# Varying a nanobody against a GrpB-like protein

A glutamate on one of the target's helices marked the site, where it met both a side chain and the backbone of the starting nanobody's CDR1. Beside it lay a patch of aspartates and a surface lined with histidines and hydrophobic residues. The target was a GrpB-like predicted nucleotidyltransferase (UPF0157 family) from Alphaproteobacteria, possibly a single domain of it, and the binder was a 113-residue VHH.

Target sequence: MPVRIVPHDPRWTEAFASEACALRRALGPTASGIHHIGSTAIPGIRAKPIIDILIETPALDELASRTSGMRALGYEAMGAFGIPGRLYYRKETPDGVRTHHVHAFAQGSEHARRHLAFRDYLIAHPEIARTYSDLKVALTQGGTTNADAYIDGKDPFIQRTEREALAWWLASRR

Starting nanobody: QVQLVESGGGLVQPGRSLRLSCAASGYISLSSLMAWYRQAPGKQRELVASIRYAGGIKYADSVKGRFTISRDNGKNTVYLQMNSLKPEDTAVYYCNVNRKSYWGQGTQVTVSS

Predicted structure:
């Protein structure tokens, strides 16, 4: 699968806000937190134009019972998709272009913390965010368009930066 | 620095099951590729199964329908449930994270009557 990254689009914030409103209506109190995550949530970096959304819930079983509401919004329900404790949903345009990913977890879970820590760290550290964006450019300019090769090229940066972000995030809140 | 330790291998009769576990010490990113490879005597190492957080699950054709990979990020562990084992599954099984980055020492699986 070819990988396409684009400059940051400030309309992604509005796209998230609109979707979050629809998600809150469909899911009600079971969506105790709805967060914009991933690269489209970080100003000034290049990203695949996919809105990644984290939902926290006090009751994962109750959220799962609302899958018909998710489908009415155009989502495909994927279940855990290999990750115990996750509910995963994805949405595409009618012609098959992926637009949204939703990851739902129990509130306060390690998954939720790691997603939020990464986002907040890069927002707070624009030079690190620029390094990440430059890495993405380098990985896509040299003819590396395969998704596996792109992800493999990012792995050392992601491995180090996620660890740093989580430590920073926990220290700033305790 | 990540260290990977496999467990759950052994000697079993054909048709039986084993569950392999691979515990990681150290930090594993959410986006990491986690995988199981195997190497039979005199053969090259081959991919058995892999899993990414959002990118799905892949299996070698020879194990589809019999083996299941999963990961528990809270425990830093990847699993391989191996059902309906055949003598051809005999190999050293290796845990891998991020394709070239981290490898375990391997665990022997022997399927013989």
């Amino acid at each position: 699968m070819p990988v396409r990254i684009v400059p940051h689009d400030p309309r992604w914030t509005e796209a998230f806000a609109s979707e979050a409103c629809a998600l809150r209506r469909a899911l009600g109190p079971t969506a105790s937190g709805i967060h914009h995550i991933g690269s489209t949530a970080i100003p000034g970096i290049r990203a695949k134009p996919i809105i990644d959304i984290l939902i926290e819930t006090p009751a994962l079983d109750e959220l799962a019972s609302r899958t018909s509401g998710m489908r009415a919004l155009g989502y495909e329900a994927m279940g855990a998709f290999g990750i115990p404790g996750r509910l995963y949903y994805r949405k595409e345009t009618p012609d098959g272009v992926r637009t949204h990913h939703v990851h739902a977890f129990a509130q306060g879970s390690e998954h939720a913390r790691r997603h939020l820590a990464f986002r907040d760290y890069l927002i707070a550290h624009p030079e690190i965010a620029r390094t990440y964006s430059d890495l993405k450019v380098a990985l896509t300019q040299g003819g590396t368009t395969n998704a596996d090769a792109y992800i493999d090229g990012k792995d050392p940066f992601i491995q180090r930066t996620e660890r740093e972000a989580l430590a920073w995030w926990l220290a700033s809140r305790r | 620095q990540v260290q990977l330790v496999e467990s759950g291998g052994g000697l079993v009769q054909p048709g039986r099951s084993l569950r392999l576990s691979c515990a990681a010490s150290g930090y594993i990113s959410l986006s990491s590729l986690m995988a199981w490879y195997r190497q039979a005597p005199g053969k090259q190492r081959e991919l058995v199964a892999s899993i990414r957080y959002a990118g799905g699950i892949k299996y070698a054709d020879s194990v589809k329908g019999r083996f299941t990979i999963s990961r528990d990020n809270g425990k830093n562990t990847v699993y391989l449930q191996m059902n309906s084992l055949k003598p051809e599954d005999t190999a050293v099984y290796y845990c891998n994270v991020n394709r070239k980055s981290y490898w375990g020492q391997g665990t022997q699986v022997t399927v013989s009557s």

All structures and outcomes here were predicted by computation, and none was measured in an assay. Residues are numbered sequentially along each chain, not by an antibody scheme, which makes that glutamate target E162. Every change was made in the nanobody.

## 1. R52→K/K58→W

The CDR2 changes R52→K/K58→W were predicted to be deleterious relative to the starting design. R52 had formed a salt bridge with target D152, and K58 with target D148. The shorter K52 still lay against target I151 but made no bridge, while W58 found no lasting partner. Poorer charge pairing with the acidic patch probably outweighed a new hydrogen bond from binder N98 to target D155. The starting sequence remained the working design.

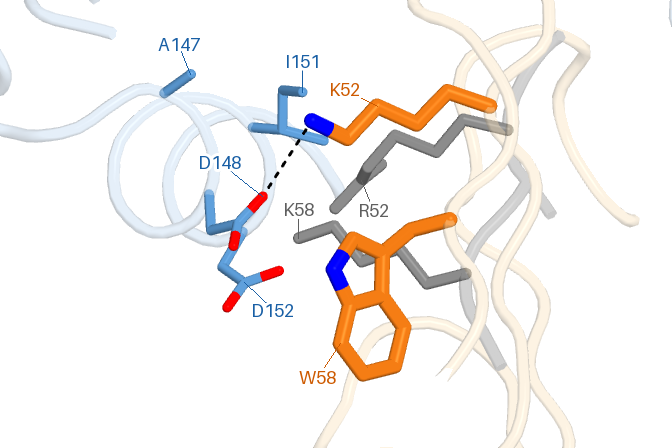
R52→K/K58→W near target D148, I151 and D152, with old side chains in gray, new ones in orange and target residues in blue. In every panel, a dashed line is a polar contact in that particular model; the description keeps to bonds found in a majority of the models.

## 2. I28→S/I51→L

Combining I28→S in CDR1 with I51→L in CDR2 gave a large predicted loss, and both were dropped. The I28 backbone had hydrogen-bonded to target R114, and I51 had rested against target G82. The variant could not be placed reliably on the target, so there were no new contacts to read. Either isoleucine may have helped shape its loop.

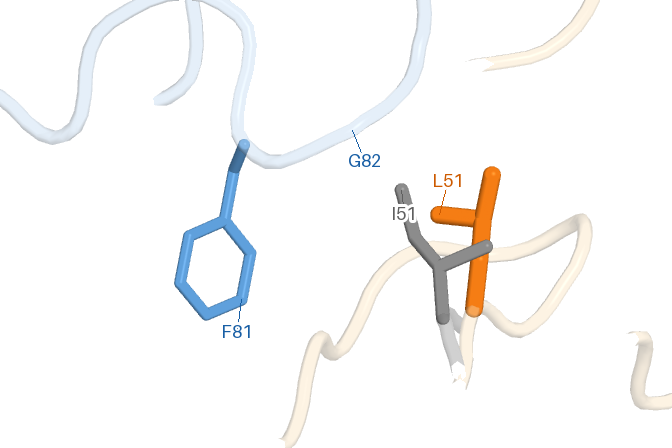
I51→L beside target F81 and G82.

## 3. Y53→D/G55→L

With Y53→D/G55→L in CDR2, predicted binding was improved, and this variant became the working design. Y53 had nestled among target I83, H103, F105, H111 and H115. Aspartate gave up that packing for a salt bridge with target R86. Binder A54 gained contact with target Y88, while framework R71 left target I83. Neither glycine nor leucine at 55 held a steady contact. The gain could have come from the new charge pair or from a less flexible loop, and the two changes were not separated.

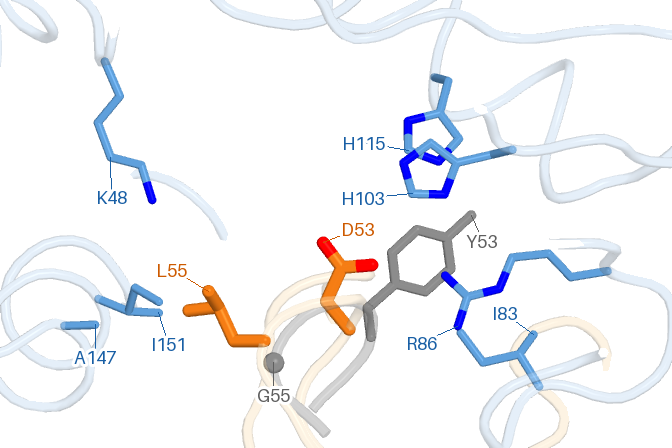
Y53→D/G55→L with target I83, R86, H103 and H115.

## 4. S29→G

The single CDR1 change S29→G was expected to reduce affinity and was not kept. Serine had sat against target I158 and E162, with its backbone hydrogen-bonded to target Q159. Glycine only grazed that area, and binder R52 and N98 lost their interactions with target D155. Removing even this small side chain probably cost packing and loosened the backbone.

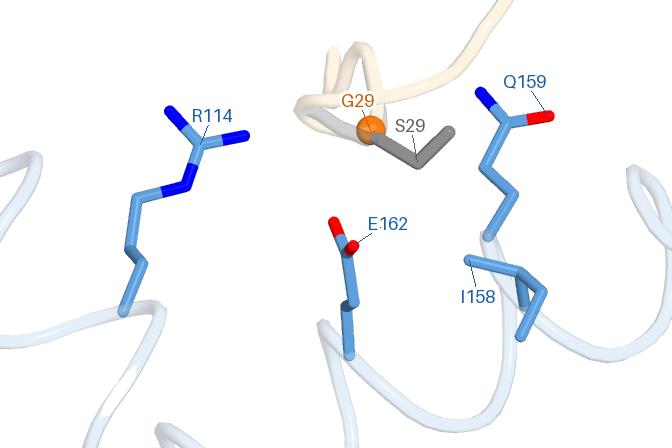
S29→G near target R114, I158, Q159 and E162.

## 5. L33→Y/N98→L

L33→Y/N98→L, in CDR1 and CDR3, was predicted to be neutral, so the working design stood. L33 had no stable contact, and tyrosine merely brushed target D152 and D155. L98 preserved the contact that asparagine had made with target D155 and reached Q159 as well. CDR2 also picked up contacts with target I83 and Y88, yet these additions brought no net advantage.

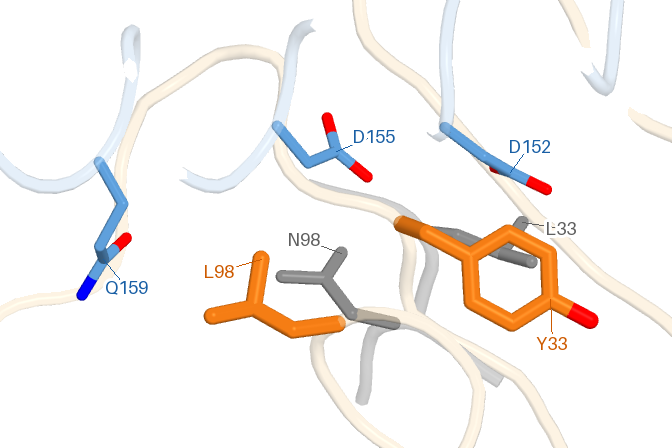
L33→Y/N98→L with target D152, D155 and Q159.

## 6. A54→D/L55→G

Predicted binding was reduced by A54→D/L55→G in CDR2, and the pair was set aside. Alanine had fitted against target Y88, whereas D54 made only glancing contact with target R86 and Y88. G55 skimmed target F81, where leucine had held no steady contact. The salt bridges from binder R52 to target D155 and from binder D53 to target R86 disappeared. Repulsion between adjacent aspartates, or the freedom of glycine, may have rearranged the loop.

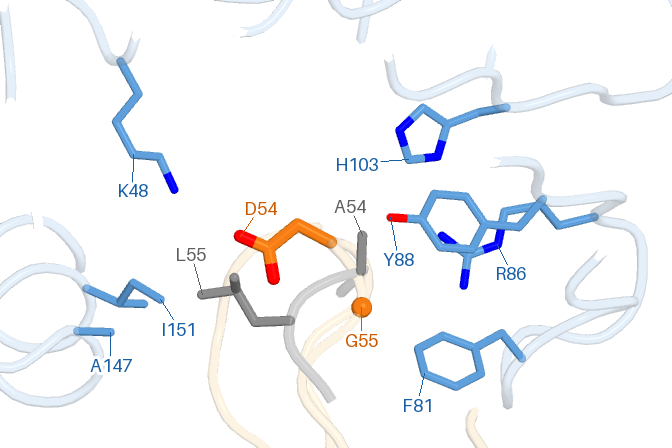
A54→D/L55→G near target F81, R86 and Y88.

## 7. L30→G/L55→M

L30→G in CDR1, together with L55→M in CDR2, was predicted to be strongly deleterious. L30 had filled the space beside target R114, H115 and E162, its backbone hydrogen-bonded to that glutamate. Glycine kept only a faint touch there, and binder Y27 and I28 lost their hydrogen bonds to target R114. M55 gained contact with target H101, so the emptied position 30 seemed the likelier cause. Neither change was retained.

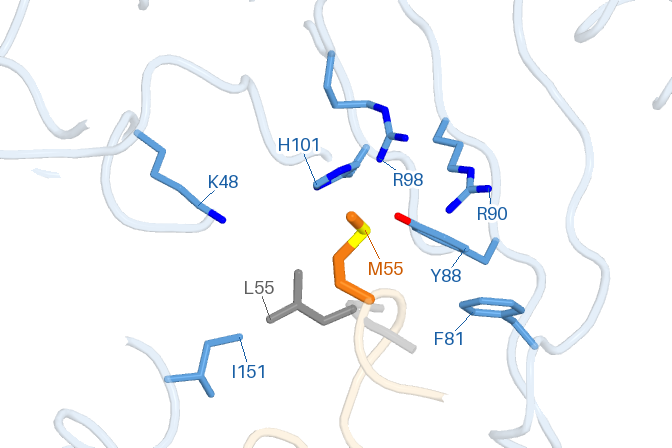
L55→M with target F81, Y88 and H101.

## 8. Y27→S/I28→L

The CDR1 pair Y27→S/I28→L was expected to reduce affinity sharply and was discarded. Y27 had lain along target R114, E162 and R163, hydrogen-bonding to R114 and E162, while I28 contributed through its backbone. No trustworthy complex emerged for the variant. Serine retains a hydroxyl but lacks the reach and flat surface of tyrosine, a plausible explanation, although I28→L may have contributed.

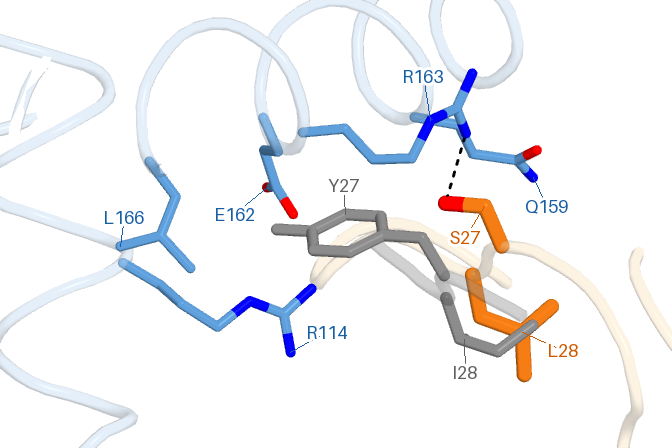
Y27→S/I28→L beside target R114, Q159, E162 and R163.

## 9. S31→F/D53→Y

S31→F in CDR1 and D53→Y in CDR2 produced a predicted gain, and both joined L55 in the working design. S31 had scarcely reached the target, whereas phenylalanine spanned target H115 and I158. The restored Y53 traded the aspartate's salt bridge for packing against target I83, R86, H103, F105 and H115, with a hydrogen bond to H115 and a backbone bond to R86. Binder S29 also gained a hydrogen bond to target E162. The two rings may have worked together to bury the surface around target H115, but their shares were unresolved.

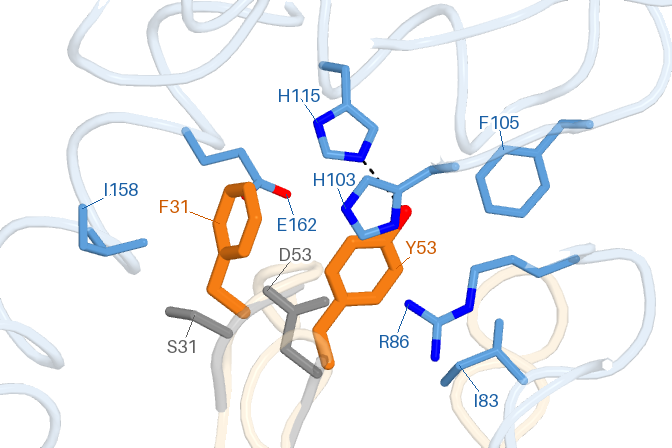
S31→F/D53→Y among target I83, R86, F105, H115 and I158.

## 10. R52→Y/N98→L

For R52→Y/N98→L, in CDR2 and CDR3, predicted binding was greatly reduced, and the working design stayed as it was. Tyrosine maintained contact with target I151 but could not replace the arginine's salt bridges to target D152 and D155. L98 again touched target D155 and Q159. Since N98→L had been part of a neutral pair in variant 5, the lost charge at 52 was the more probable cause.

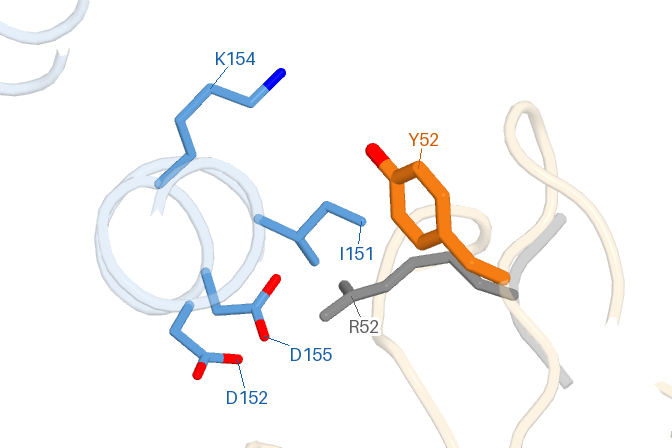
R52→Y near target I151, D152 and D155.

## 11. F31→Y/Y53→G

Changing CDR1 and CDR2 with F31→Y/Y53→G led to a predicted loss, and neither change was carried forward. Y31 kept the ring contacts with target H115 and I158, added a hydrogen bond to H115 and reached E162. G53, lacking a side chain, was left with marginal contact to target I83 and R86. The added hydroxyl at 31 apparently could not compensate for the missing ring at 53.

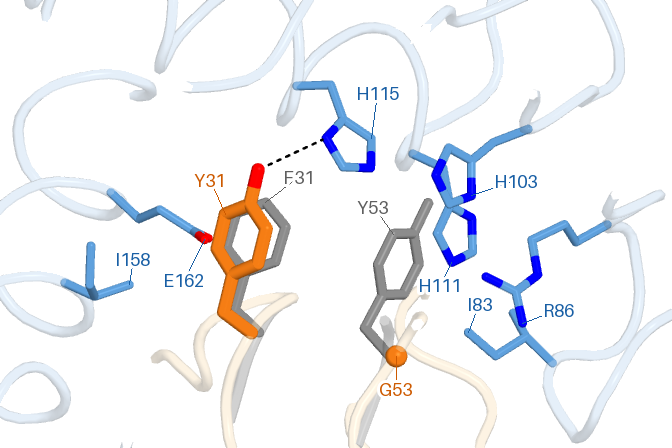
F31→Y/Y53→G with target I83, R86, H115 and I158.

## 12. L30→M

On its own, L30→M in CDR1 was predicted to be beneficial, and it entered the working design. Like leucine, methionine lay against target H111, R114 and H115 and kept the backbone hydrogen bond to E162, though it no longer packed against that glutamate. Binder L55 and I57 gained contact with target D148 and G82, respectively, while framework R71 and N73 lost some interactions. The flexible, unbranched side chain may have let the nanobody settle differently, but the contacts did not clearly explain the gain.

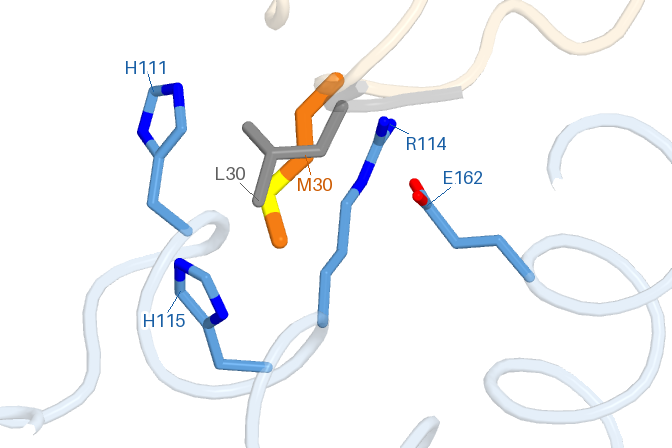
L30→M among target H111, R114, H115 and E162.

## 13. Y27→V/S29→N

Y27→V/S29→N in CDR1 brought a large predicted loss and was rejected. Y27 had covered target R114, E162, R163 and L166, and both original residues had hydrogen-bonded to target Q159 and E162. The variant's placement was too uncertain to interpret. Valine cannot span that surface, and asparagine may have crowded the helix.

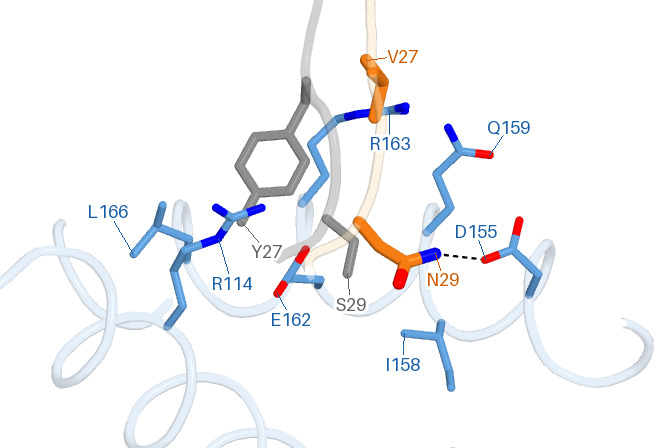
Y27→V/S29→N near target R114, Q159, E162 and L166.

## 14. R52→N/G56→S

The CDR2 variant R52→N/G56→S was expected to reduce affinity, leaving the working design in place. Short, neutral N52 lost the salt bridges to target D152 and D155 and only brushed F81 and I151. Position 56 stayed at the fringe of target F81 with either residue. The result again suggested that the acidic patch favored arginine's reach and charge.

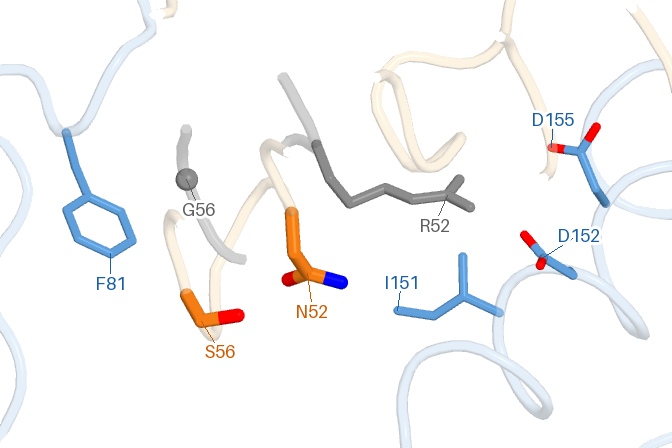
R52→N/G56→S with target F81, I151, D152 and D155.

## 15. Y53→Q/A54→F

Y53→Q/A54→F, which moved the CDR2 aromatic ring along by one position, was predicted to be deleterious and was not adopted. Q53 retained contact with target I83 and the backbone bond to R86. F54 reached target H103 and H115, where alanine had only skirted F81 and I151. Neither recovered the contact with target F105 or the hydrogen bond to H115, so the pair seemed an incomplete substitute for tyrosine.

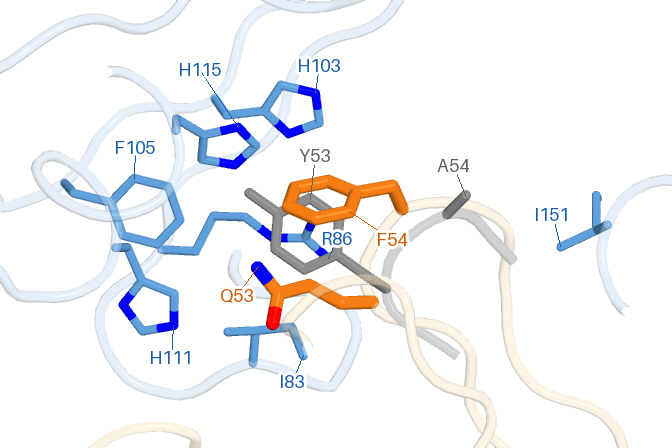
Y53→Q/A54→F near target I83, H103, F105 and H115.

## 16. N98→H/Y102→E

With N98→H/Y102→E in CDR3, predicted binding was reduced, and both changes were left out. Histidine met target D155 as asparagine had, while E102 lost the tyrosine's light touch on target Q159. Binder R52 also lost its salt bridge to target D155. Extra negative charge near an acidic surface, or a bulkier residue beside that aspartate, could have been responsible.

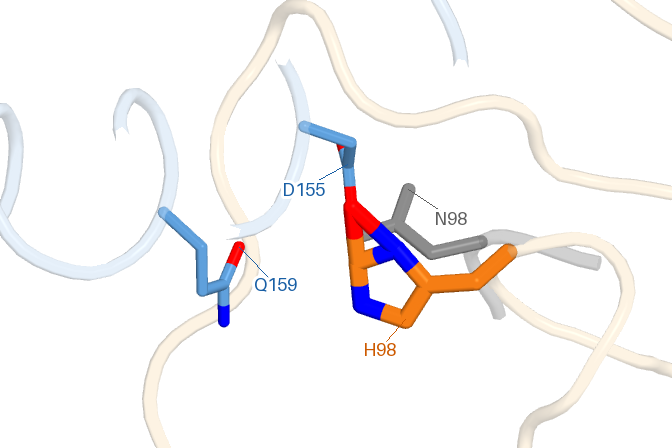
N98→H beside target D155 and Q159.

## The final design

Variant 12 was the best overall, differing from the start by L30→M/S31→F/G55→L. Its predicted binding was greatly improved over the starting nanobody, and its interface was modelled with confidence.

Final nanobody: QVQLVESGGGLVQPGRSLRLSCAASGYISMFSLMAWYRQAPGKQRELVASIRYALGIKYADSVKGRFTISRDNGKNTVYLQMNSLKPEDTAVYYCNVNRKSYWGQGTQVTVSS

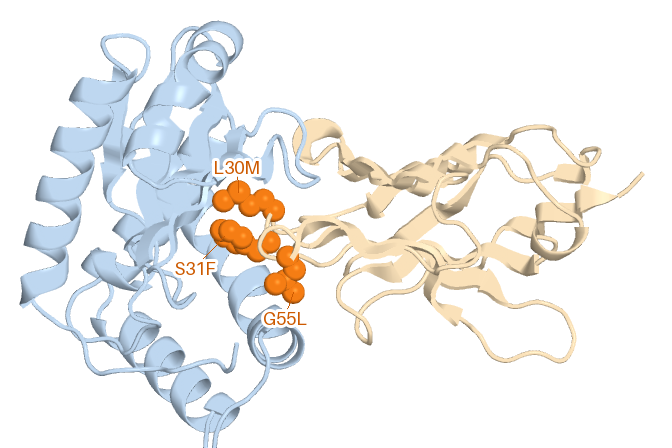
The final complex, with the target in pale blue, the binder in pale orange and side chains that differ from the start as orange spheres.

## What the target wanted

The predictions favored a CDR1 fitted closely around target R114, H115 and E162. That meant tyrosine at 27, a small hydrogen-bonding serine at 29, a long hydrophobic side chain at 30 and an aromatic ring at 31. Only the preferences for serine over glycine at 29 and methionine over leucine at 30 were isolated, and the rest were inferred from paired changes.

In CDR2, the predictions favored tyrosine at 53, at least alongside binder F31, to cover target I83, H103, F105 and H115. Aspartate paired with target R86 was an alternative in an earlier background. Leucine at 55 ended up against target D148 and I151. The acidic patch of target D148, D152 and D155 was best matched by positive side chains, namely binder R52, K58 and the never-varied R99.

The changes to avoid, on these predictions, were shrinking binder Y27, placing glycine at 29, 30 or 53, and replacing R52. New contacts at the edges did not make up for losing these central ones.